Student: The site on this DUF4240 domain-containing protein mixes aromatic rings, a glycine-rich loop with exposed backbone, and many acidic side chains. How does a helical minibinder of 83 residues meet such different kinds of chemistry at once?

The target sequence is MDNGSFWKLIDTSRQAAEGDPEQQLKELESLLDELSVDELVDFQTIFVSYFRASYTWPLWGAAYVIGGGCSDDGFDYFRGWLISRGEKVFNSALADPDTLASVIEESDEEVDCQVEGWQSVGVDAWRRKTGLDYSAFPSKPSGIQSDGPAGDEWSEEDLDRLYPRLCKRFS

The starting binder is QKKFRVRDFFEVFEILRKKLKKAGFSIKEMRKIQREFSKKLFAIVKEYKKSGKNNFEELKPEVFKLMAEFLPKALIEKYKKKQ

Folding the sequences together gives this model.
Amino acid sequence: MDNGSFWKLIDTSRQAAEGDPEQQLKELESLLDELSVDELVDFQTIFVSYFRASYTWPLWGAAYVIGGGCSDDGFDYFRGWLISRGEKVFNSALADPDTLASVIEESDEEVDCQVEGWQSVGVDAWRRKTGLDYSAFPSKPSGIQSDGPAGDEWSEEDLDRLYPRLCKRFS
Amino acid sequence: QKKFRVRDFFEVFEILRKKLKKAGFSIKEMRKIQREFSKKLFAIVKEYKKSGKNNFEELKPEVFKLMAEFLPKALIEKYKKKQ
Repeated sequence: MDNGSFWKLIDTSRQAAEGDPEQQLKELESLLDELSVDELVDFQTIFVSYFRASYTWPLWGAAYVIGGGCSDDGFDYFRGWLISRGEKVFNSALADPDTLASVIEESDEEVDCQVEGWQSVGVDAWRRKTGLDYSAFPSKPSGIQSDGPAGDEWSEEDLDRLYPRLCKRFS
Repeated sequence: QKKFRVRDFFEVFEILRKKLKKAGFSIKEMRKIQREFSKKLFAIVKEYKKSGKNNFEELKPEVFKLMAEFLPKALIEKYKKKQ
């Protein structure tokens, strides 16, 4: 499975759920259950690559403004949600997180940036298909040293300047 | 010379999130509570910076005092809304 096929599954699940992230996870689970074992490993591997790519200070600042604060766990859930929105939203937010101000629906504000289960959805489907424990999942060692989030760390007093559109919506 | 960094507050938000989850708050409720707590937290930070101080370790006891006062109030409001 390539990156294009990955995003097609994300888009199909989002459309079937009419944009609701909790329902979208369920729709995606159903789609993943039709994949081969090798495709499920590829799906989870690609998800992890985007999950790592979104581990940035600029995106954390956006999550912080949207949520009124953001823990490490909160940012994990936010990045799962971000991937769920599709390739265009993901790439636009990665380049300029303030663009999320035009994407977040009012229902997302009330329900959705904190949906659990996205990080493991491929592993969960792989377990259902193989009957094996999580410990048997083919690990994807990065070999990349973890130095924390990429990009420039922000200060709370700078958020209005860095995220003017998001701060207007969520202040 | 130590300066406030946003990462210095991540531990505070993680502790708050864990306590709210243990108390049975929904994700929606936790987000609302976190936003109100953050407003109060950064009001304290603003006053602290006016004194010329910029070290989170010196501010930490006041932040945890805020959290200790804030959580019981949040639980009372949740209980009232169950009516």

Tutor: We can examine that by comparing each round of binder edits with the baseline, the best design so far. Every structure and outcome here is computed, not measured in an assay.

Student: Round 1 makes K28H and R31F in binder helix 2. K28 has no steady contact, while R31 rests on target G67 and hydrogen-bonds to the backbone of target D108 and E109. How do you rate the pair?

Tutor: Harmful, by the prediction, so the baseline stays. The variant cannot be placed reliably, leaving its contacts unknown. Removing two positive charges beside an acidic loop may hurt, as may a bulky ring, but neither edit can be singled out.

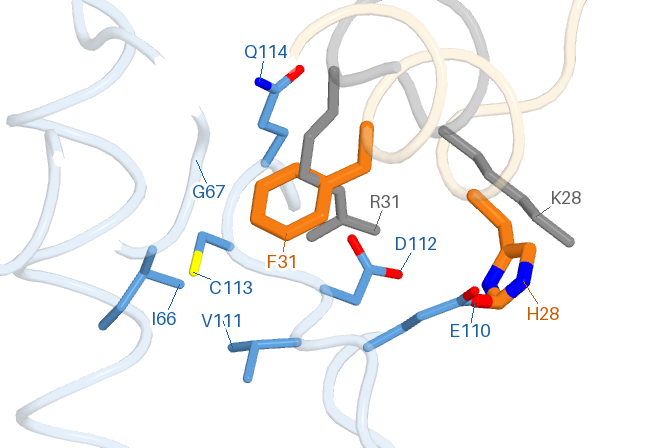
Binder edits R31F and K28H near target I66, G67, E110 and D112, with old side chains gray, new ones orange and target residues blue. Each close-up shows one of several predicted models, with close polar atoms joined by dashes; the text goes by what most predictions agree on, which may be fewer bonds.

Student: Round 2 makes R17F in helix 1 and I27Q in helix 2. R17 only grazes the target, including D73, Y77 and Q114, and I27 lies against target Q114. Should we expect an improvement?

Tutor: No, expect no meaningful change, and neither edit is kept. F17 finds no steady partner, and Q27 lies against target D112. Perhaps little is lost because R17 is only loosely engaged in this pose and position 27 trades one contact for another.

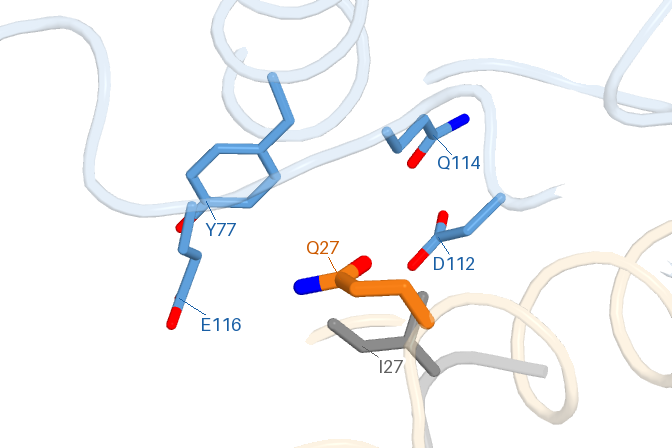
Binder edit I27Q with target Y77, D112, Q114 and E116.

Student: Round 3 is R35E in helix 2. The arginine hydrogen-bonds to the backbone of target I66 and F170 and touches target G68. Better, worse or tie?

Tutor: Worse, as predicted, with no dependable pose. Arginine can donate hydrogen bonds to backbone carbonyls, whereas glutamate cannot and brings negative charge toward an acidic target. Either could explain the decline.

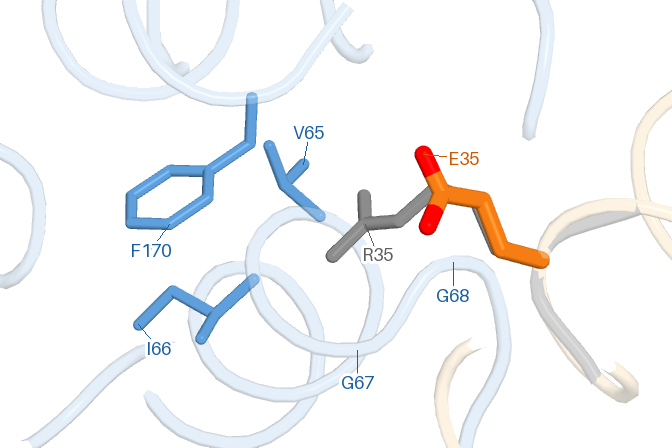
Binder edit R35E, laid onto the earlier design's pose, with target I66, G68 and F170.

Student: Round 4 is R31D alone, replacing the arginine that meets target G67 and the backbone of target D108 and E109. Before I order it, does it hurt binding?

Tutor: No, it is predicted to be essentially neutral, and the baseline keeps R31. D31 just brushes target G67, and binder R5 stops packing against target E153. Apparently the starting pose does not depend on this arginine's charge or hydrogen bonds.

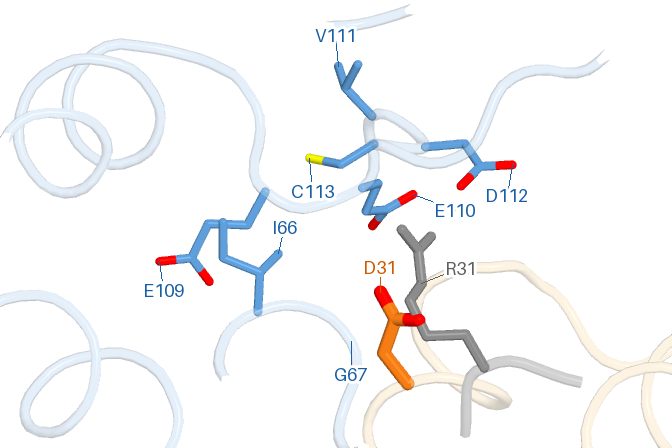
Binder edit R31D with target I66, G67, E109 and D112.

Student: Round 5 is Q34N in helix 2, where glutamine skims the target's glycine loop, G67 to G69. Would this variant bind less well than the baseline?

Tutor: No, it is predicted to bind better, and Q34N joins the baseline. N34 hydrogen-bonds to the backbone of target G67 and sits against G68. The pose shifts: binder R7 reaches target W60, binder F10 reaches target Y64, and binder R5 trades target E153 for a salt bridge with D72, while binder V6 leaves target Y64 and W154. Asparagine is one methylene shorter, which probably puts its amide at a better distance from the loop's backbone.

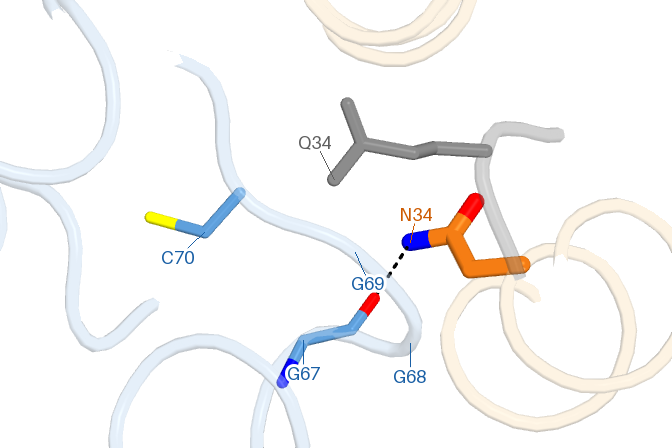
Binder edit Q34N with target G67, G68, G69 and C70.

Student: Round 6 combines R7A in helix 1 with F42L in helix 2. R7 lies on target W60 and forms a salt bridge with target D72, and F42 touches target E156. What is your rating?

Tutor: Most likely harmful, according to the prediction. A7 has no steady contact, while L42 still meets target E156. The pose moves, costing binder R5 its salt bridge and binder F10 its contacts with target Y64 and G69. Lost reach at position 7 is a plausible cause, though F42L may contribute.

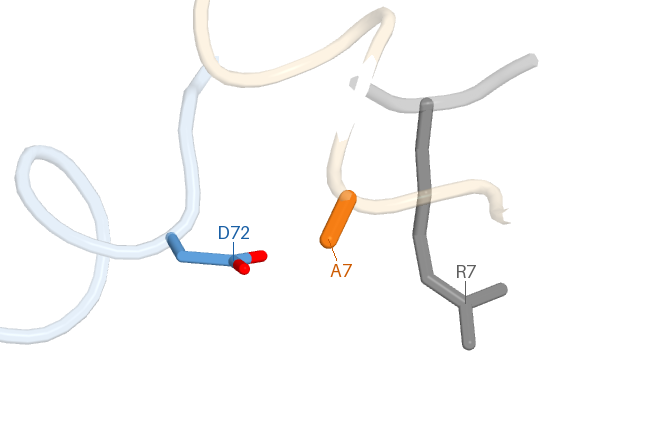
Binder edit R7A near target D72, with the old binder laid onto the new pose.

Student: Round 7 makes K28F and R35L. In this baseline K28 forms a salt bridge with target E109, and R35 hydrogen-bonds to the backbone of target F170 and S171. If we introduce both, should the binder improve?

Tutor: No, expect a large decline. No reliable pose emerges. Neither hydrophobic side chain can replace those polar bonds, which is the likely trouble, although the blame cannot be divided between them.

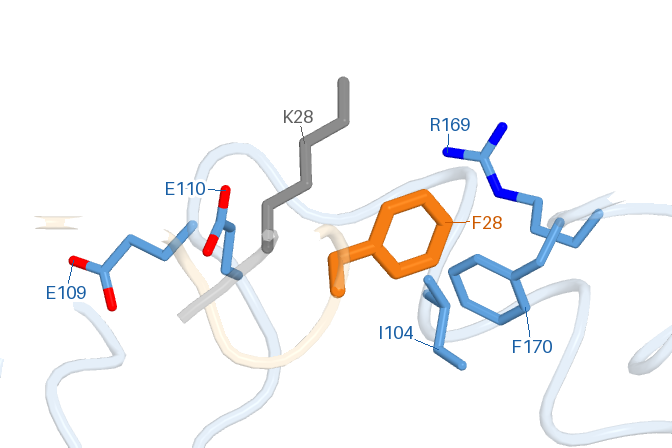
Binder edit K28F with target E109, E110, R169 and F170.

Student: Round 8 makes K39R and F42Y in helix 2. K39 has no steady partner, and F42 rests against target E156. Which tag applies: better, worse or tie?

Tutor: Better, by a large predicted margin, so both edits join Q34N in the baseline. R39 only grazes target E156, while Y42 meets both S155 and E156 of the target. The pose shifts, bringing binder F10 off target G69 and onto W60 and W154, and binder F13 onto target Y64. Binder E11 also moves away from the like charge of target D73. Tyrosine's hydroxyl may suit this polar edge, and the gain may come largely from better aromatic packing elsewhere, but neither edit earns the credit alone.

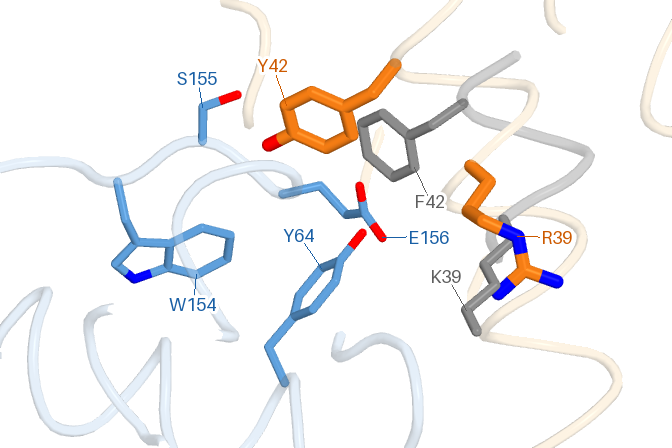
Binder edits F42Y and K39R with target Y64, W154, S155 and E156.

Student: Round 9 is F10L in helix 1. The phenylalanine now nestles among target W60, Y64 and W154. Before it goes on an order sheet, does binding suffer?

Tutor: Yes, predicted binding suffers greatly. L10 makes only glancing contact with target Y64, C70 and S71, and binder Y42 loses target S155. Leucine is also hydrophobic, so this cluster probably needs the size and flat face of a ring.

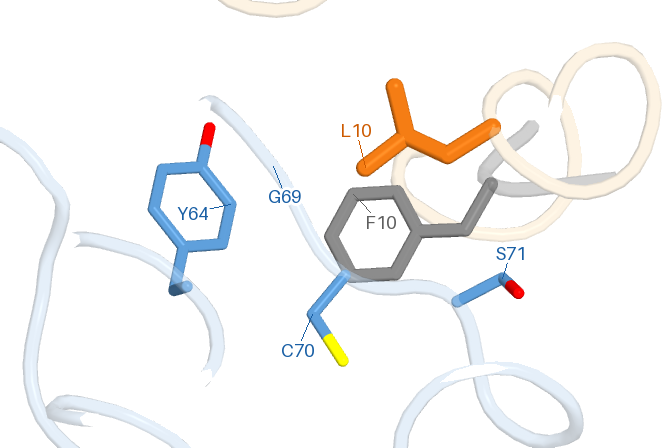
Binder edit F10L near target Y64, C70 and S71, with the old binder laid onto the new pose.

Student: Round 10 is R7T, replacing an arginine that lies against target W57 and W60. Would it bind less well than the baseline?

Tutor: Yes, less well in the prediction. T7 keeps target W57 but loses W60. Despite some new contacts elsewhere, the hydrogen bonds from binder E14 to target S71 and from binder S38 to target Y64 disappear. Arginine's long chain and flat, positive tip suit tryptophan rings, and threonine is probably too short to span both.

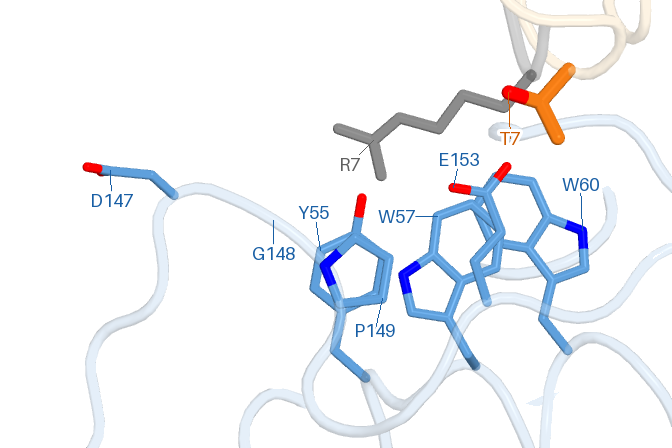
Binder edit R7T with target Y55, W57, W60 and E153.

Student: Round 11 pairs F10L with S38A in helix 2. F10 sits in the target's aromatic cluster, and S38 touches and hydrogen-bonds to target Y64. How does that rate?

Tutor: Very harmful, the prediction says. L10 has no steady contact, A38 hardly reaches target Y64, and the shifted pose costs binder R7 and F13 some packing. Alanine lacks the bonding hydroxyl, but F10L alone already brings a large decline, so the cost of S38A is unclear.

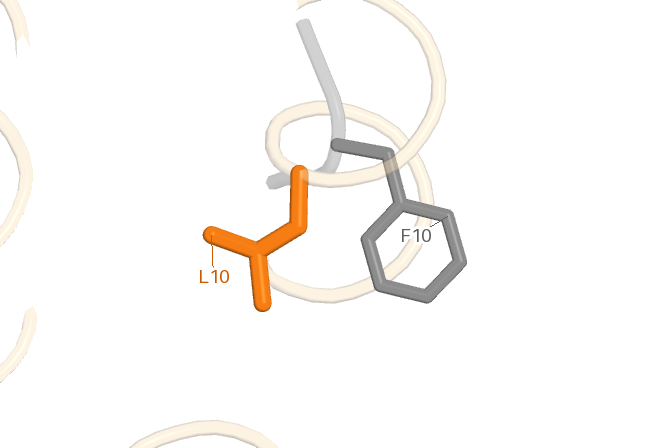
Binder edit F10L, with the old binder laid onto the new pose and no target residue close enough to draw.

Student: Round 12 makes R7Y and K28R. R7 spans target W57 and W60, while K28 has a salt bridge to target E109 and a backbone hydrogen bond with target E110. Should we expect a gain?

Tutor: No, expect a steep decline. Y7 keeps only target W57, and R28 keeps the salt bridge without the backbone bond. Binder F13 also stops packing against target C70, and binder S38 against target Y64. A ring may be a poor substitute for arginine's reach, but either edit could be responsible.

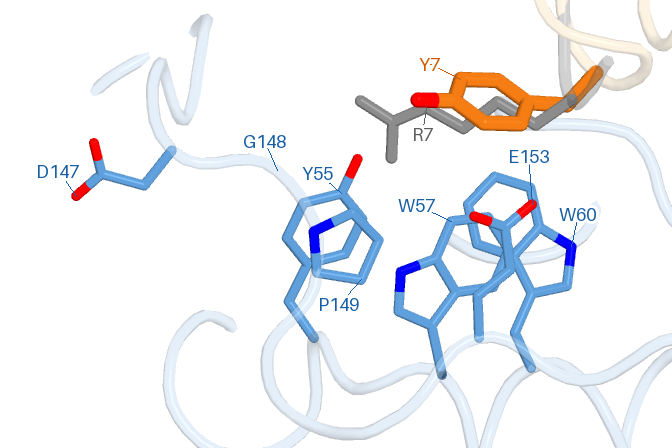
Binder edit R7Y with target Y55, W57, W60 and P149.

Student: Round 13 is P61E in helix 3, where the proline makes no steady contact with the target. Is that better, worse or a tie?

Tutor: Far worse, as computed. E61 makes no steady contact either. Binder K28 loses its bond with target E110 and binder Y42 loses target S155, while binder R35 gains packing against target G68. These changes do not readily explain so large a drop. Proline may help set the binder's shape, or the added negative charge may be unwelcome.

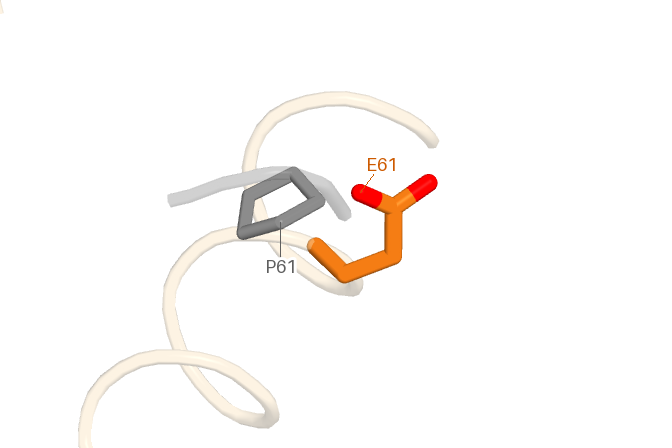
Binder edit P61E, with the old binder laid onto the new pose and no target residue near enough to show.

Student: Round 14 is I27V. The isoleucine now lies against target E110 and D112, with a backbone hydrogen bond to the former. Before I order this one, does it hurt?

Tutor: Yes, predicted binding falls sharply. V27 touches target E110, V111 and D112 but lacks that hydrogen bond. Among other rearrangements, binder S38 switches its hydrogen bond from target Y64 to the backbone of G68. One methyl group may affect how the helix seats in this pose. That need not hold for the starting pose, which tolerates I27Q alongside R17F.

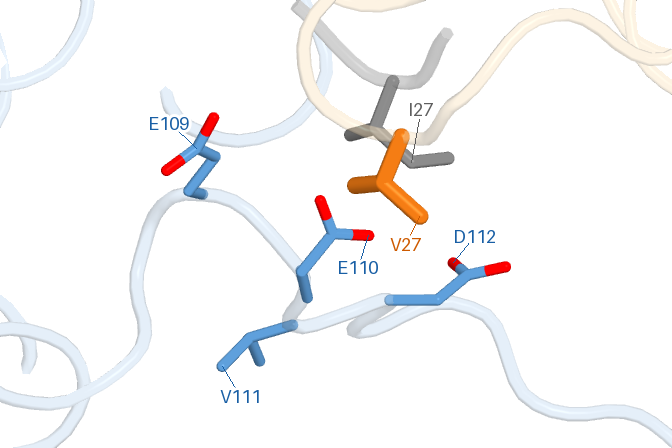
Binder edit I27V with target E109, E110, V111 and D112.

Student: Round 15 is R5M, in the loop before helix 1. R5 has no steady target contact in this baseline. Would the variant bind less well?

Tutor: Yes, weaker binding is expected. M5 gains a contact with target E153, but binder E14 loses its hydrogen bond to target S71. Arginine may offer a general attraction to this acidic surface even without a fixed partner.

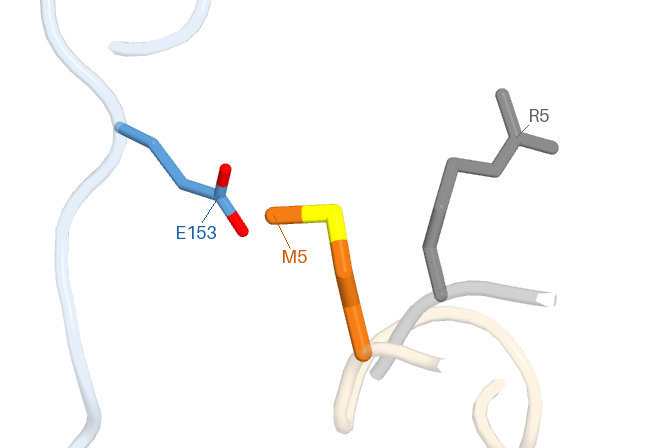
Binder edit R5M with target E153.

Student: Round 16 combines R7T and F10L, whose original side chains together cover target W57, W60, Y64 and W154. How would you rate the combination?

Tutor: Strongly harmful, going by the prediction. T7 hydrogen-bonds to target E153 and touches W154, and L10 meets target W60, Y64 and S71. Binder R35 loses its backbone bond with target G68. Each edit is unfavorable alone, and these new contacts apparently cannot replace the broad packing of arginine and phenylalanine.

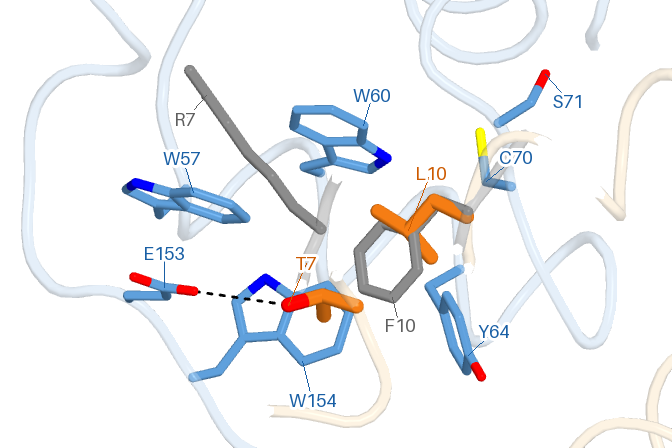
Binder edits F10L and R7T with target W57, W60, Y64, E153 and W154.

Student: Round 17 pairs R7T with K49G in helix 2. R7 rests on target W57 and W60, and K49 now has no steady partner. Would introducing these improve the binder?

Tutor: No, expect a large decline. Neither new residue holds a steady contact. Binder F10 loses target Y64 and W154, and binder F13 also loses target Y64. The drop exceeds that for R7T alone, perhaps because glycine loosens the helix or because another positive charge is gone.

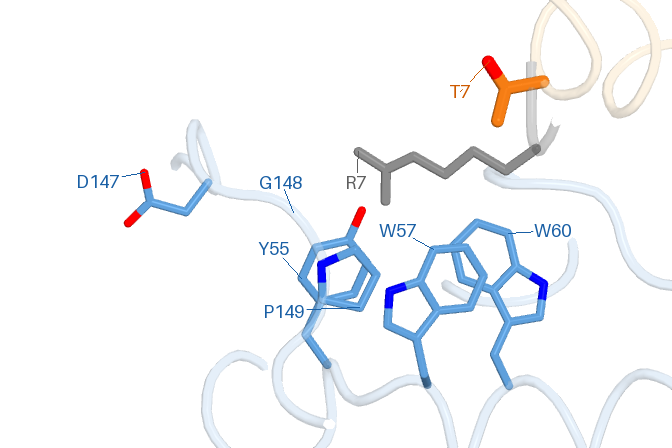
Binder edit R7T with target Y55, W57, W60 and P149.

Student: Round 18 is R31Y. Here R31 hydrogen-bonds to the backbone of target I66 and E109 and presses against target I66, G67 and F170. Better, worse or tie?

Tutor: Much worse in the prediction, with no trustworthy pose. Both variants with a ring here fare poorly, while aspartate is tolerated in the starting design. Rigid bulk may therefore matter more than lost charge, though the baselines differ.

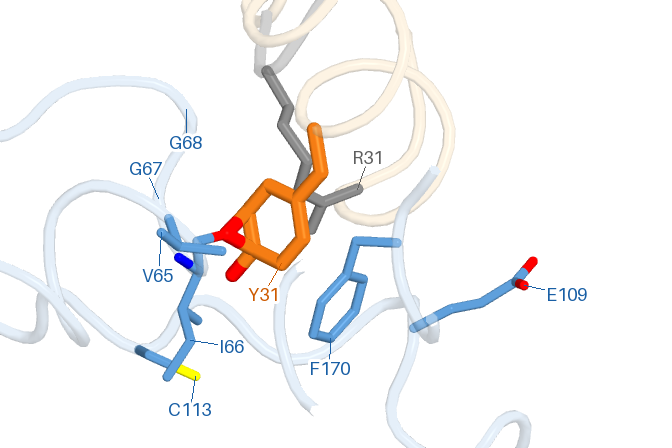
Binder edit R31Y with target I66, G67, E109 and F170.

Student: Which design comes out best overall?

Tutor: The round 8 design, carrying Q34N, K39R and F42Y. It is predicted to bind far better than the start, and its interface is modelled with confidence.

Its sequence is QKKFRVRDFFEVFEILRKKLKKAGFSIKEMRKINREFSRKLYAIVKEYKKSGKNNFEELKPEVFKLMAEFLPKALIEKYKKKQ

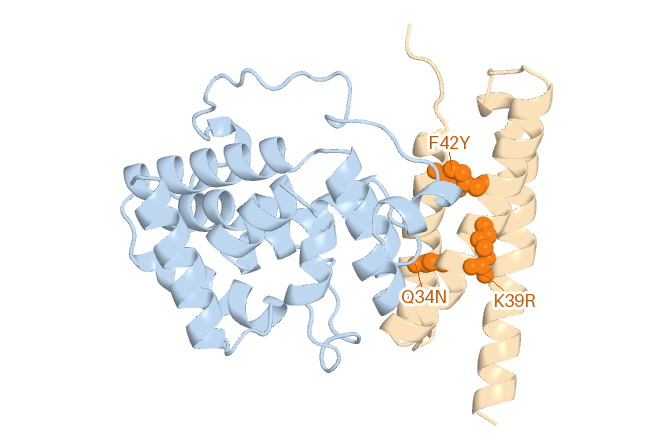
The whole final complex, with the target pale blue, the binder pale orange and the side chains that differ from the start as orange spheres.

Student: So what does this target want from a binder?

Tutor: On helix 1, the predictions favor a long arginine at 7 across target W57 and W60, phenylalanine at 10 among target W60, Y64 and W154, and F13 against target Y64. On helix 2, they favor a short amide at 34 and arginines at 31 and 35 for bonding to exposed target backbone. Binder S38 offers a hydroxyl to target Y64, while R39 and Y42 are supported only as a pair. At the target's acidic loop, binder I27 supplies packing, and binder R17, K21 and K28 supply salt bridges.

The predictions argue against shrinking positions 7, 10 or 27 in this pose, putting a ring at 31, or putting an acid at 35. They also favor keeping binder R5 and P61, even though neither has a steady contact with the target.